Engineer: The target is the RNAP delta factor from Clostridiales Family XVII. Incertae Sedis, possibly a single domain of it: MQVTDAAYEVLKEHGQPMEVQDLLDETLRKLGQDREARQVARIYTEINLDVRFQYRGNSMWGLKEWLPKSVAKGSTGRSGGYDDEENGDVEEDEG

The starting antibody Fv, with its heavy (H:) and light (L:) chains each numbered sequentially, is: VH: EVQLVQSGAEVKKPGASVKVSCKASGYDFLAFVTHWVRQAPGQGLEWMGRIDPGDGTTNYAQKFQGRVTMTRDTSISTAYMELSRLRSDDTAVYYCARGIIFYWGQGTLVTVSS VL: QSVLTQPPSVSEAPRQRVTISCSGSSSNIGSRSVHWYQQLPGKAPKLLIYYDTKRPAGVSDRFSGSKSGTSASLAISGLQSEDEADYYCAAMERNPLRMVFGGGTKLTVL

Predicted complex (target, then binder):
């Protein structure tokens, strides 16, 4: 099972955004793998690069398919037209 | 503040249908599935199913397959559960709940009696 | 009959510790996270523990969850009269995708 397919299934089964550490823990459980720093970093990197996932701010991750269609049309697929109700836009972190 | 506000109590005759509403506020309705769970008097929690409000995909408990329909109206952030061909053992409090169930509606008593 | 098995009742004295067991199978607890709910008399359930061991904000650290194999446990330390409630474990299960609950455990604080 690909790492990102496992993470997608975790989010889809849970049916809500997850805090990143919870998502990583549940993804590792689904893969039957131990929590190792290098593997955690790899999984996080793959989630960040996969268009199915959406960072929602405050360490929360969800599925792009949960965004309204207008928001989901973002250029990178990670946060382009981010909803005003969500603080997941990466550019808001610049302070 | 997150809230799930359900429609009021209902009394139905056997063979009728009931449709319970669950209006969500204070969160991104599209990002959280809505579960429906019922509890007969003096009994435990019984999962009925869930609906993904983004695409309308549903998963129903086998016991209710063919009798339950879950829908939503995303323009008013409201989920619905309709149970048809009611019988007396459908008397219960019906709850909606968000996601892995941090937040529950207040419950809707449905009484089925002749 | 509930898919997850809980004792129907447990009791313990104030300020003591009690555990509530939840027994399942490889298709639920053995492969999926366990969640715990507290239901006070006449109230809707409230999330107490999620992902086996984690507490949501606002839940006292007197509550803790653990899991071993196909069984999970909720522990409540420093028992108080307001802990008298029904407690339910829950887990997701696949084939078909569903949520399964334990039958509930009534806690009495003597």
């Amino acid at each position: 099972m690909q790492v990102t397919d496992a993470a997608y299934e975790v989010l889809k089964e849970h049916g809500q955004p997850m805090e990143v550490q919870d998502l990583l823990d549940e993804t590792l459980r689904k893969l039957g793998q131990d929590r190792e720093a290098r593997q955690v970093a790899r999984i996080y990197t793959e989630i960040n690069l996969d268009v199915r996932f959406q960072y929602r701010g405050n360490s929360m991750w969800g599925l792009k398919e949960w965004l309204p269609k207008s928001v989901a049309k973002g250029s990178t697929g990670r946060s382009g037209g981010y909803d005003d109700e969500e603080n997941g836009d990466v550019e808001e972190d610049e302070g | 503040e997150v809230q799930l506000v359900q429609s009021g109590a209902e009394v139905k005759k056997p063979g009728a249908s009931v449709k319970v509403s669950c209006k969500a506020s204070g969160y991104d309705f599209l990002a959280f599935v809505t579960h429906w769970v019922r509890q007969a008097p003096g009994q435990g929690l019984e999962w009925m199913g869930r609906i993904d409000p983004g695409d309308g995909t549903t998963n129903y408990a086998q016991k209710f397959q063919g009798r339950v329909t879950m829908t939503r109206d995303t323009s008013i952030s409201t989920a619905y559960m309709e149970l048809s061909r009611l019988r007396s053992d459908d008397t219960a409090v019906y709850y909606c709940a968000r996601g892995i169930i941090f937040y529950w509606g207040q419950g809707t008593l449905v009484t089925v009696s002749s | 009959q509930s898919v997850l098995t809980q004792p129907p009742s447990v009791s313990e004295a104030p300020r003591q510790r009690v555990t509530i067991s939840c027994s399942g199978s490889s298709s639920n607890i053995g492969s999926r996270s366990v969640h715990w709910y507290q239901q006070l008399p006449g109230k809707a359930p409230k999330l107490l523990i999620y992902y086996d061991t984690k507490r949501p904000a606002g839940v006292s650290d007197r509550f803790s969850g653990s899991k071993s194999g196909t069984s999970a446990s909720l522990a409540i330390s420093g028992l108080q009269s307001e802990d008298e409630a029904d407690y339910y474990c829950a887990a997701m299960e696949r084939n078909p995708l569903r949520m399964v609950f334990g039958g509930g455990t009534k806690l009495t604080v003597l």

Analyst: All structures and binding outcomes here come from computer prediction, not measurement.

Engineer: The first trial changes H:phenylalanine 102 to leucine and L:serine 31 to arginine. The phenylalanine grazes target Gln16, and the serine grazes target Arg29. What happens?

Analyst: The modelled interaction gets much weaker, and no reliable pose emerges. An arginine near Arg29 could be repelled, or the ring may support CDR-H3, but the two mutations can't be separated.

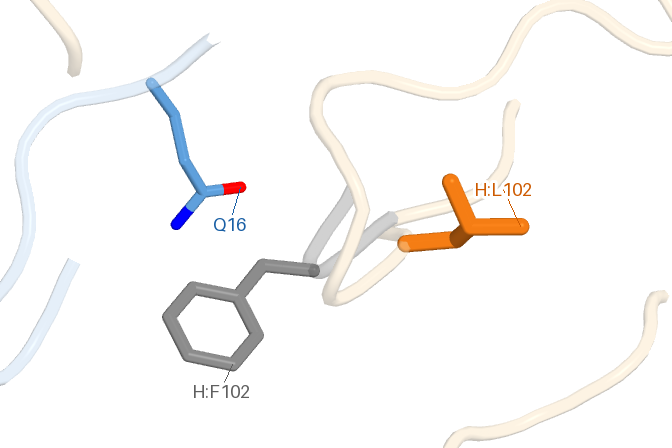
H:phenylalanine 102 to leucine near target Gln16, with the old side chain gray, the new one orange and target residues blue. Each close-up shows one of several predicted models, with close polar atoms joined by dashes; the text follows the consensus of the predictions, so the two can differ.

Engineer: What about H:glycine 99 to lysine? This CDR-H3 glycine lies lightly against target His14, Gly15 and Gln16.

Analyst: That variant is predicted to bind far more weakly, with no trustworthy placement. There is probably little room for a long side chain beside this target loop.

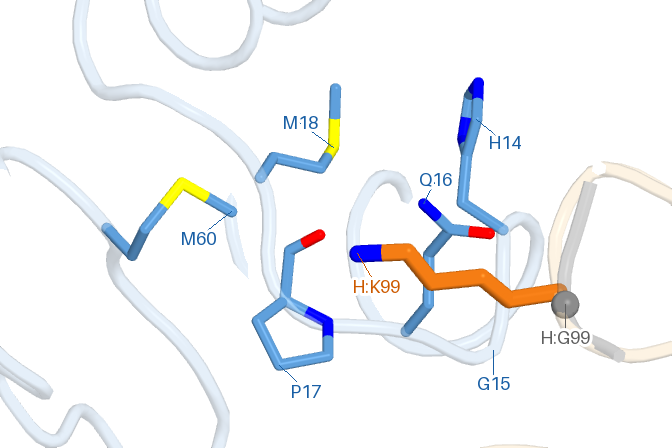
H:glycine 99 to lysine, overlaid on the earlier pose by target His14, Gly15 and Gln16.

Engineer: In CDR-H1, H:Ala31 rests against target Pro17 and Trp66. How does alanine 31 to glycine fare?

Analyst: It is expected to hurt badly, and the pose becomes uncertain. Removing the methyl group likely costs a nonpolar contact and loosens the loop.

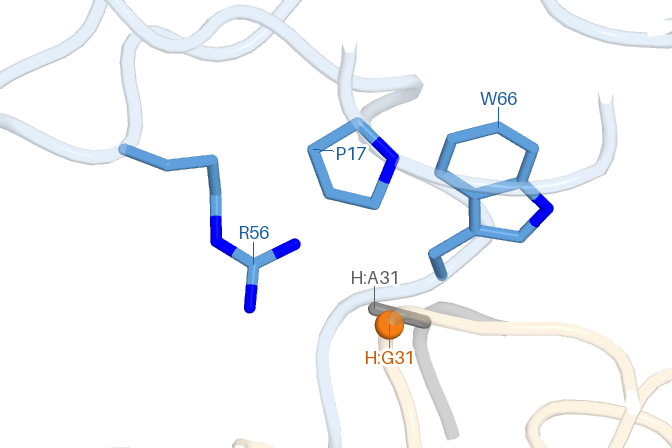
H:alanine 31 to glycine, with target Pro17, Arg56 and Trp66.

Engineer: Next come H:isoleucine 100 to leucine and L:tyrosine 50 to arginine. The isoleucine nestles against target His14 and Gln16, with a backbone hydrogen bond to Gln16. The framework tyrosine only brushes target Asp22.

Analyst: The modelled interaction gets stronger, and this becomes the parent sequence. H:Leu100 keeps the hydrogen bond and the His14 contact, while L:Arg50 forms a salt bridge with Asp22. That charge pairing on an acidic helix is a plausible cause, though neither mutation is tested alone.

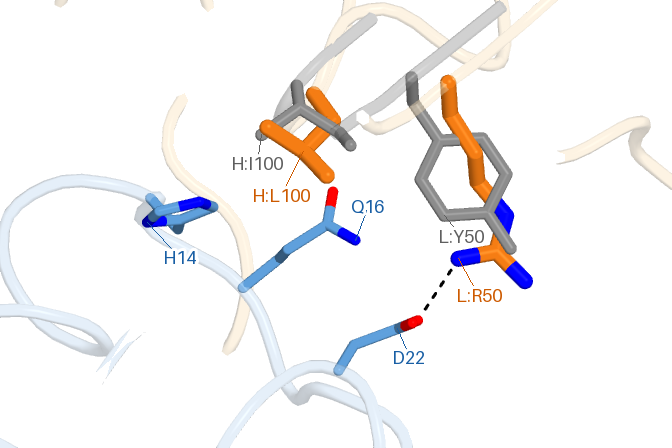
H:isoleucine 100 to leucine and L:tyrosine 50 to arginine, with target His14, Gln16 and Asp22.

Engineer: H:Leu30, in CDR-H1, leans on target Pro68. What does leucine 30 to aspartate do?

Analyst: The design is predicted to bind more tightly, so the parent sequence gains H:Asp30. It only skims target Trp66 and Pro68, which doesn't explain the improvement. Perhaps a polar residue suits this edge of the interface.

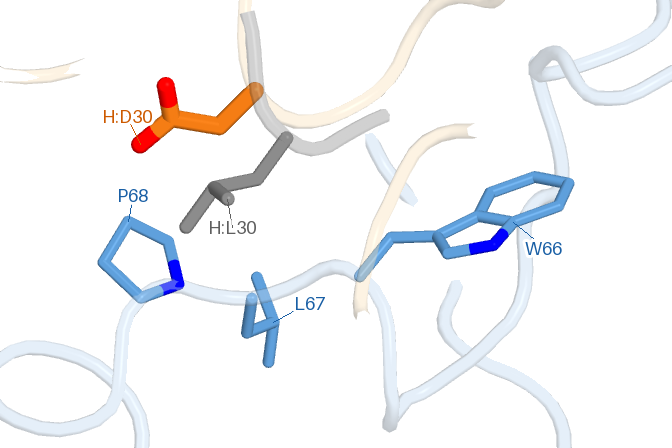
H:leucine 30 to aspartate, with target Trp66, Leu67 and Pro68.

Engineer: And L:arginine 94 to tyrosine? This CDR-L3 arginine makes a salt bridge with target Glu13 but also sits near the positive target Lys30.

Analyst: The modelled interaction gets weaker. The binder shifts, and the tyrosine hardly reaches Glu13. It seems to offer too little in exchange for the salt bridge.

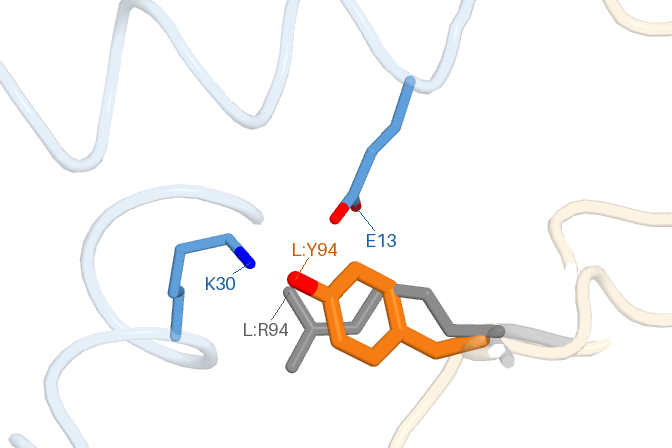
L:arginine 94 to tyrosine, with target Glu13 and Lys30.

Engineer: Consider L:arginine 50 to lysine with L:tyrosine 51 to lysine. The arginine pairs with target Asp22. The CDR-L2 tyrosine hydrogen-bonds to target His14 and lies against His14, Met18, Asp22 and Glu26.

Analyst: Together they are expected to hurt severely, leaving no dependable pose. Position 50 keeps its charge, so I suspect the lost ring, whose broad surface a lysine can't reproduce.

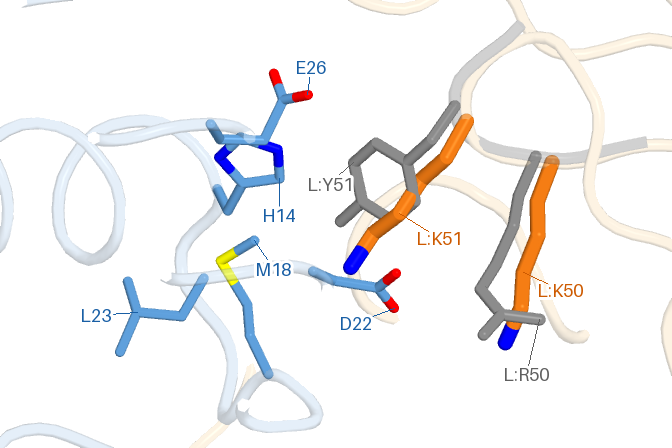
L:arginine 50 to lysine and L:tyrosine 51 to lysine, overlaid on the earlier pose by target His14, Met18, Asp22 and Glu26.

Engineer: What about H:alanine 31 to isoleucine, where it meets target Pro17, plus L:tyrosine 51 to histidine, at that same His14 patch?

Analyst: Predicted binding is much weaker, and the complex has no settled arrangement. A branched isoleucine may crowd Pro17, and histidine may be too short to stand in for tyrosine. Either could be responsible.

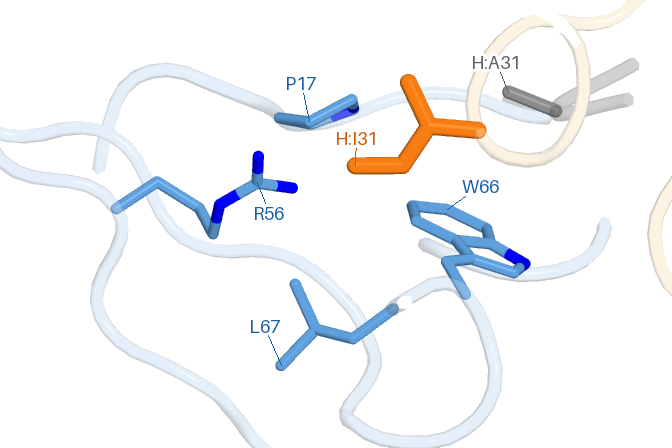
H:alanine 31 to isoleucine, with target Pro17, Arg56 and Trp66.

Engineer: Another trial combines H:proline 53 to alanine with L:tyrosine 51 to lysine. The CDR-H2 proline sits against target Gly15 and Trp66, and the tyrosine spans His14 to Glu26.

Analyst: The modelled interaction gets far weaker, again without a credible pose. Losing L:Tyr51 is the common thread in these recent setbacks, though the proline's rigidity and nonpolar contact may matter too.

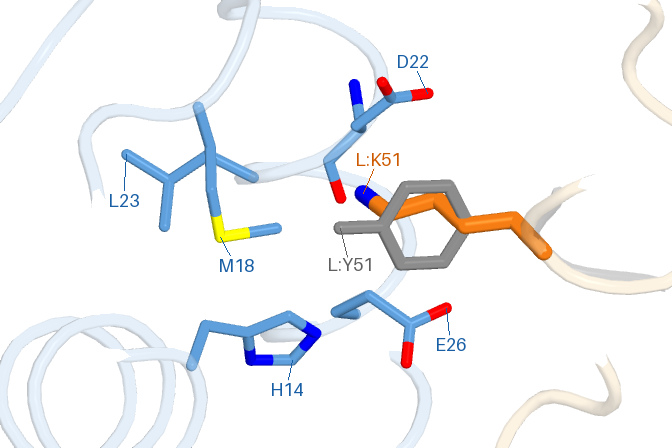
L:tyrosine 51 to lysine, overlaid on the earlier pose by target His14, Met18, Asp22 and Glu26.

Engineer: How about H:valine 33 to proline and H:leucine 100 to arginine? The valine touches target Gly15 and shares a backbone-to-backbone hydrogen bond with it. The leucine's backbone bonds to Gln16.

Analyst: This pair is expected to hurt greatly, and no clear pose results. Proline has no backbone NH to donate and restricts the chain's shape, while arginine puts bulk and charge beside the target loop. Either might disrupt the backbone pairing.

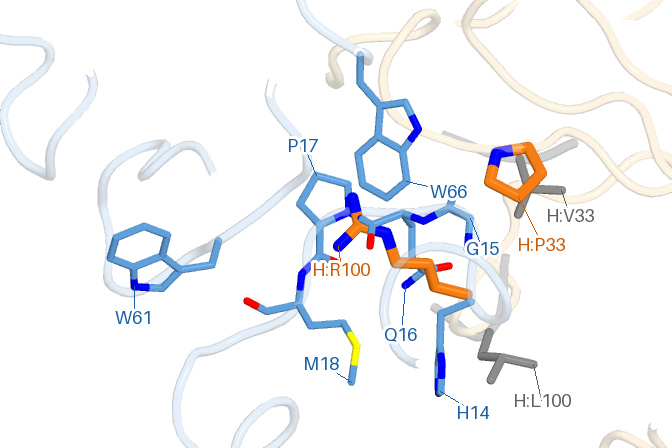
H:leucine 100 to arginine and H:valine 33 to proline, overlaid on the earlier pose by target His14, Gly15, Gln16 and Pro17.

Engineer: Take H:aspartate 30 to glycine with H:arginine 50 to lysine. The aspartate skims target Trp66 and Pro68, and the CDR-H2 arginine hydrogen-bonds to the backbone of target Lys12 and Glu13.

Analyst: Predicted binding is about the same, so the parent sequence stays. The pose moves, H:Gly30 just brushes Trp66, and H:Lys50 has no lasting contact. H:Asp28 gains packing against target Arg56, which may compensate.

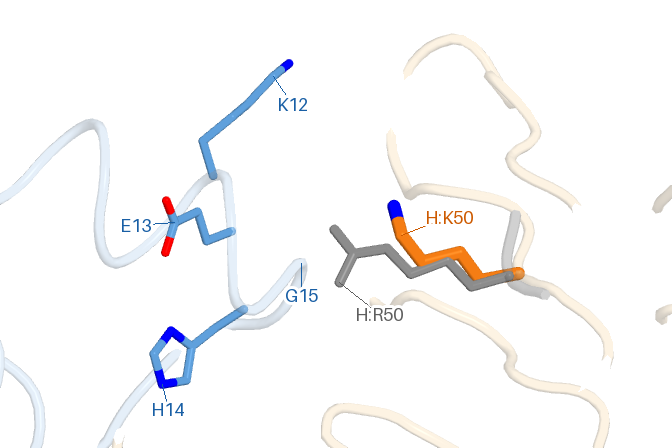
H:arginine 50 to lysine, with target Lys12, Glu13, His14 and Gly15.

Engineer: What of L:serine 31 to aspartate and L:arginine 94 to methionine? The serine is marginally in touch with target Arg29, and the arginine pairs with Glu13 near Lys30.

Analyst: The modelled interaction is essentially unchanged, and neither is kept. In a shifted pose, L:Asp31 still only grazes Arg29, while L:Met94 lies against Glu13. The salt bridge therefore seems replaceable, at least in this combination.

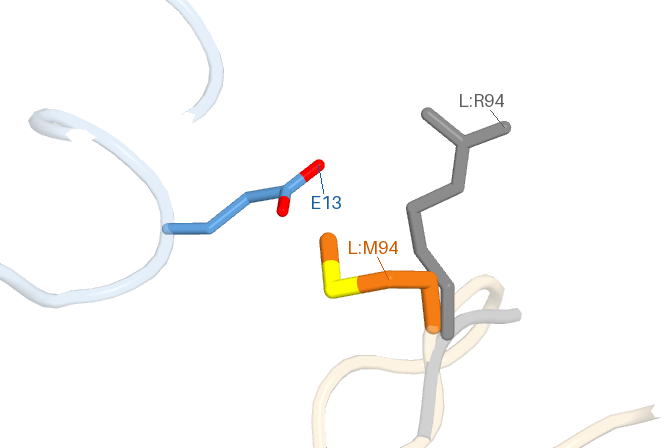
L:arginine 94 to methionine by target Glu13, with the old binder overlaid on the new pose.

Engineer: Back at H:Ala31, against target Pro17, what does alanine 31 to glutamine do?

Analyst: It is expected neither to help nor to hurt much, and the alanine stays. The binder repositions, and the glutamine hydrogen-bonds to target Arg56 and rests on Trp66. Those contacts probably offset the one lost with Pro17.

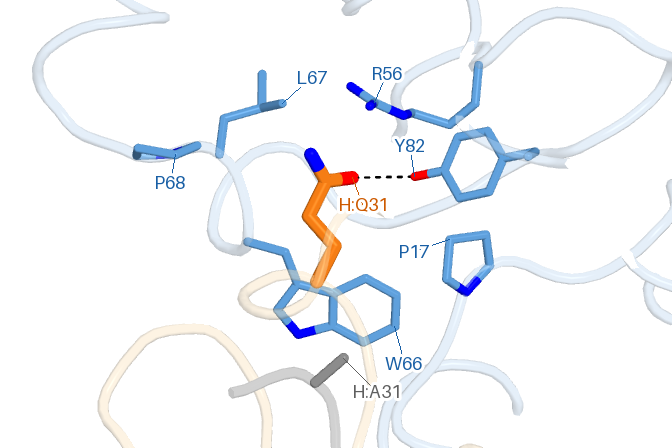
H:alanine 31 to glutamine, with target Pro17, Arg56 and Trp66.

Engineer: And H:glycine 99 to methionine, where the glycine makes faint contact with target Gln16?

Analyst: The variant is predicted to bind much more weakly. The pose slips, the methionine finds no stable partner, and H:Leu100 loses its backbone bond to Gln16. Since both lysine and the uncharged methionine do poorly, size or backbone shape is the likelier problem.

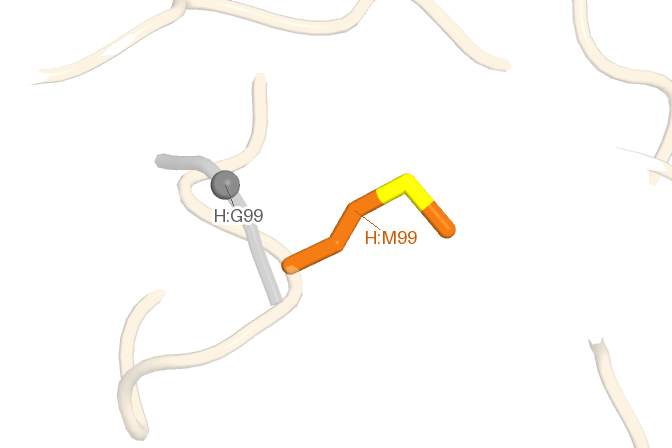
H:glycine 99 to methionine, with the old binder overlaid on the new pose and no target residue near enough to draw.

Engineer: Suppose arginine 50 to lysine is made in both chains. H:Arg50 bonds to the backbone of target Lys12 and Glu13, and L:Arg50 pairs with Asp22.

Analyst: Modelled binding holds roughly level, and the parent sequence keeps both arginines. H:Lys50 makes no consistent contact, but L:Lys50 preserves the salt bridge, and L:Leu97 gains contact with Glu13. Either positive residue seems to serve Asp22, which further implicates L:Tyr51 in the earlier double-lysine result.

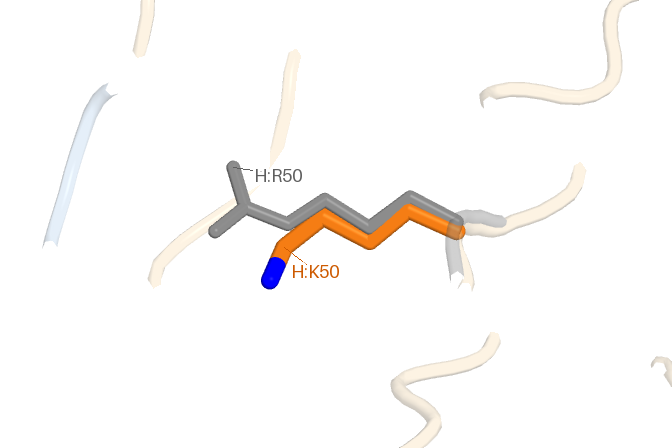
H:arginine 50 to lysine, with the old binder overlaid on the new pose and no target residue within drawing range.

Engineer: Next are H:leucine 100 to histidine and L:aspartate 52 to glutamine. The leucine has its backbone bond to target Gln16, and the CDR-L2 aspartate forms a salt bridge with target Arg29.

Analyst: The modelled interaction gets drastically weaker, with no convincing pose. Glutamine gives up the charge that complements Arg29, and a polar ring may fit poorly at position 100. Their separate effects are unknown.

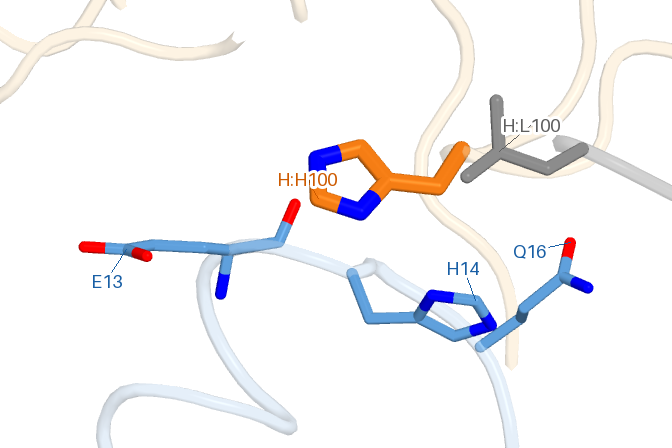
H:leucine 100 to histidine, with target Glu13, His14 and Gln16.

Engineer: What about H:alanine 31 to tyrosine and L:arginine 94 to tyrosine, replacing the residues that meet target Pro17 and Glu13?

Analyst: They are expected to hurt considerably. Yet in the shifted pose, H:Tyr31 spreads over target Pro17, Arg56, Trp66, Leu67 and Pro68 and hydrogen-bonds to Arg56. L:Tyr94 both touches and hydrogen-bonds to Glu13. These contacts don't explain the loss, although L:Tyr94 is already unfavorable alone. A busier interface need not be a better one.

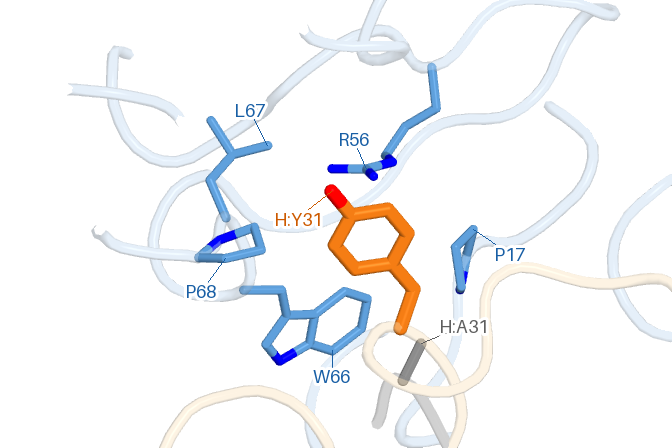
H:alanine 31 to tyrosine, with target Pro17, Arg56, Trp66, Leu67 and Pro68.

Engineer: Then there is H:leucine 100 to isoleucine with L:serine 33 to alanine. The leucine's backbone bonds to target Gln16, and the CDR-L1 serine hydrogen-bonds to target Glu26 and Arg29.

Analyst: This design is predicted to bind more tightly and becomes the parent sequence. H:Ile100 keeps the backbone bond and fits against His14 and Gln16, while L:Ala33 only brushes Glu26 and Arg29. The isoleucine's packing may be the gain, and the serine's hydrogen bonds appear dispensable, but neither mutation is isolated.

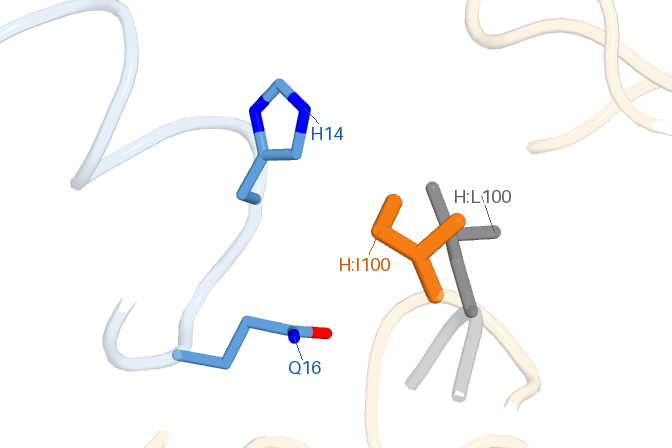
H:leucine 100 to isoleucine, with target His14 and Gln16.

Engineer: Which design comes out best overall?

Analyst: That last one, predicted to bind far more tightly than the start. It carries H:Asp30, L:Ala33 and L:Arg50, with H:Ile100 restored.

Its sequence is: VH: EVQLVQSGAEVKKPGASVKVSCKASGYDFDAFVTHWVRQAPGQGLEWMGRIDPGDGTTNYAQKFQGRVTMTRDTSISTAYMELSRLRSDDTAVYYCARGIIFYWGQGTLVTVSS VL: QSVLTQPPSVSEAPRQRVTISCSGSSSNIGSRAVHWYQQLPGKAPKLLIRYDTKRPAGVSDRFSGSKSGTSASLAISGLQSEDEADYYCAAMERNPLRMVFGGGTKLTVL

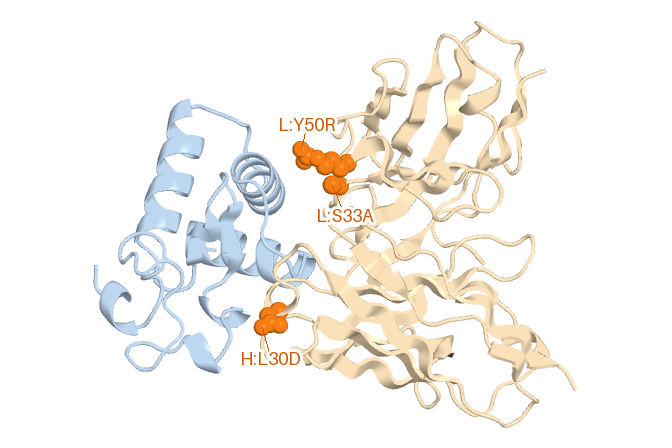
The whole final complex, with the target pale blue, the binder pale orange and side chains that differ from the start as orange spheres.

Engineer: So what does this target want from a binder?

Analyst: The predictions favor a close fit around target His14 through Pro17. H:Val33 and H:Ile100 supply backbone hydrogen bonds and branched nonpolar side chains, H:Phe32 and H:Pro53 add packing, and H:Gly99 appears to leave necessary room. H:Ala31 suits Pro17, with glutamine tolerated, and a polar residue does better than leucine at H:30.

On the neighboring helix, they favor the ring of L:Tyr51 surrounded by complementary charges: L:Arg50 and L:Lys54 toward Asp22 and Asp25, and L:Asp52 toward Arg29. Elsewhere, L:Arg32 and L:Arg94 meet Glu13, and H:Asp28 meets Arg56, though several of these contacts are never tested.

They disfavor long side chains at H:99, glycine at H:31 and tyrosine at L:94. From paired mutations only, they also caution against replacing L:Tyr51, neutralizing L:Asp52, or putting proline at H:33, large hydrophobic residues at H:31, or arginine or histidine at H:100.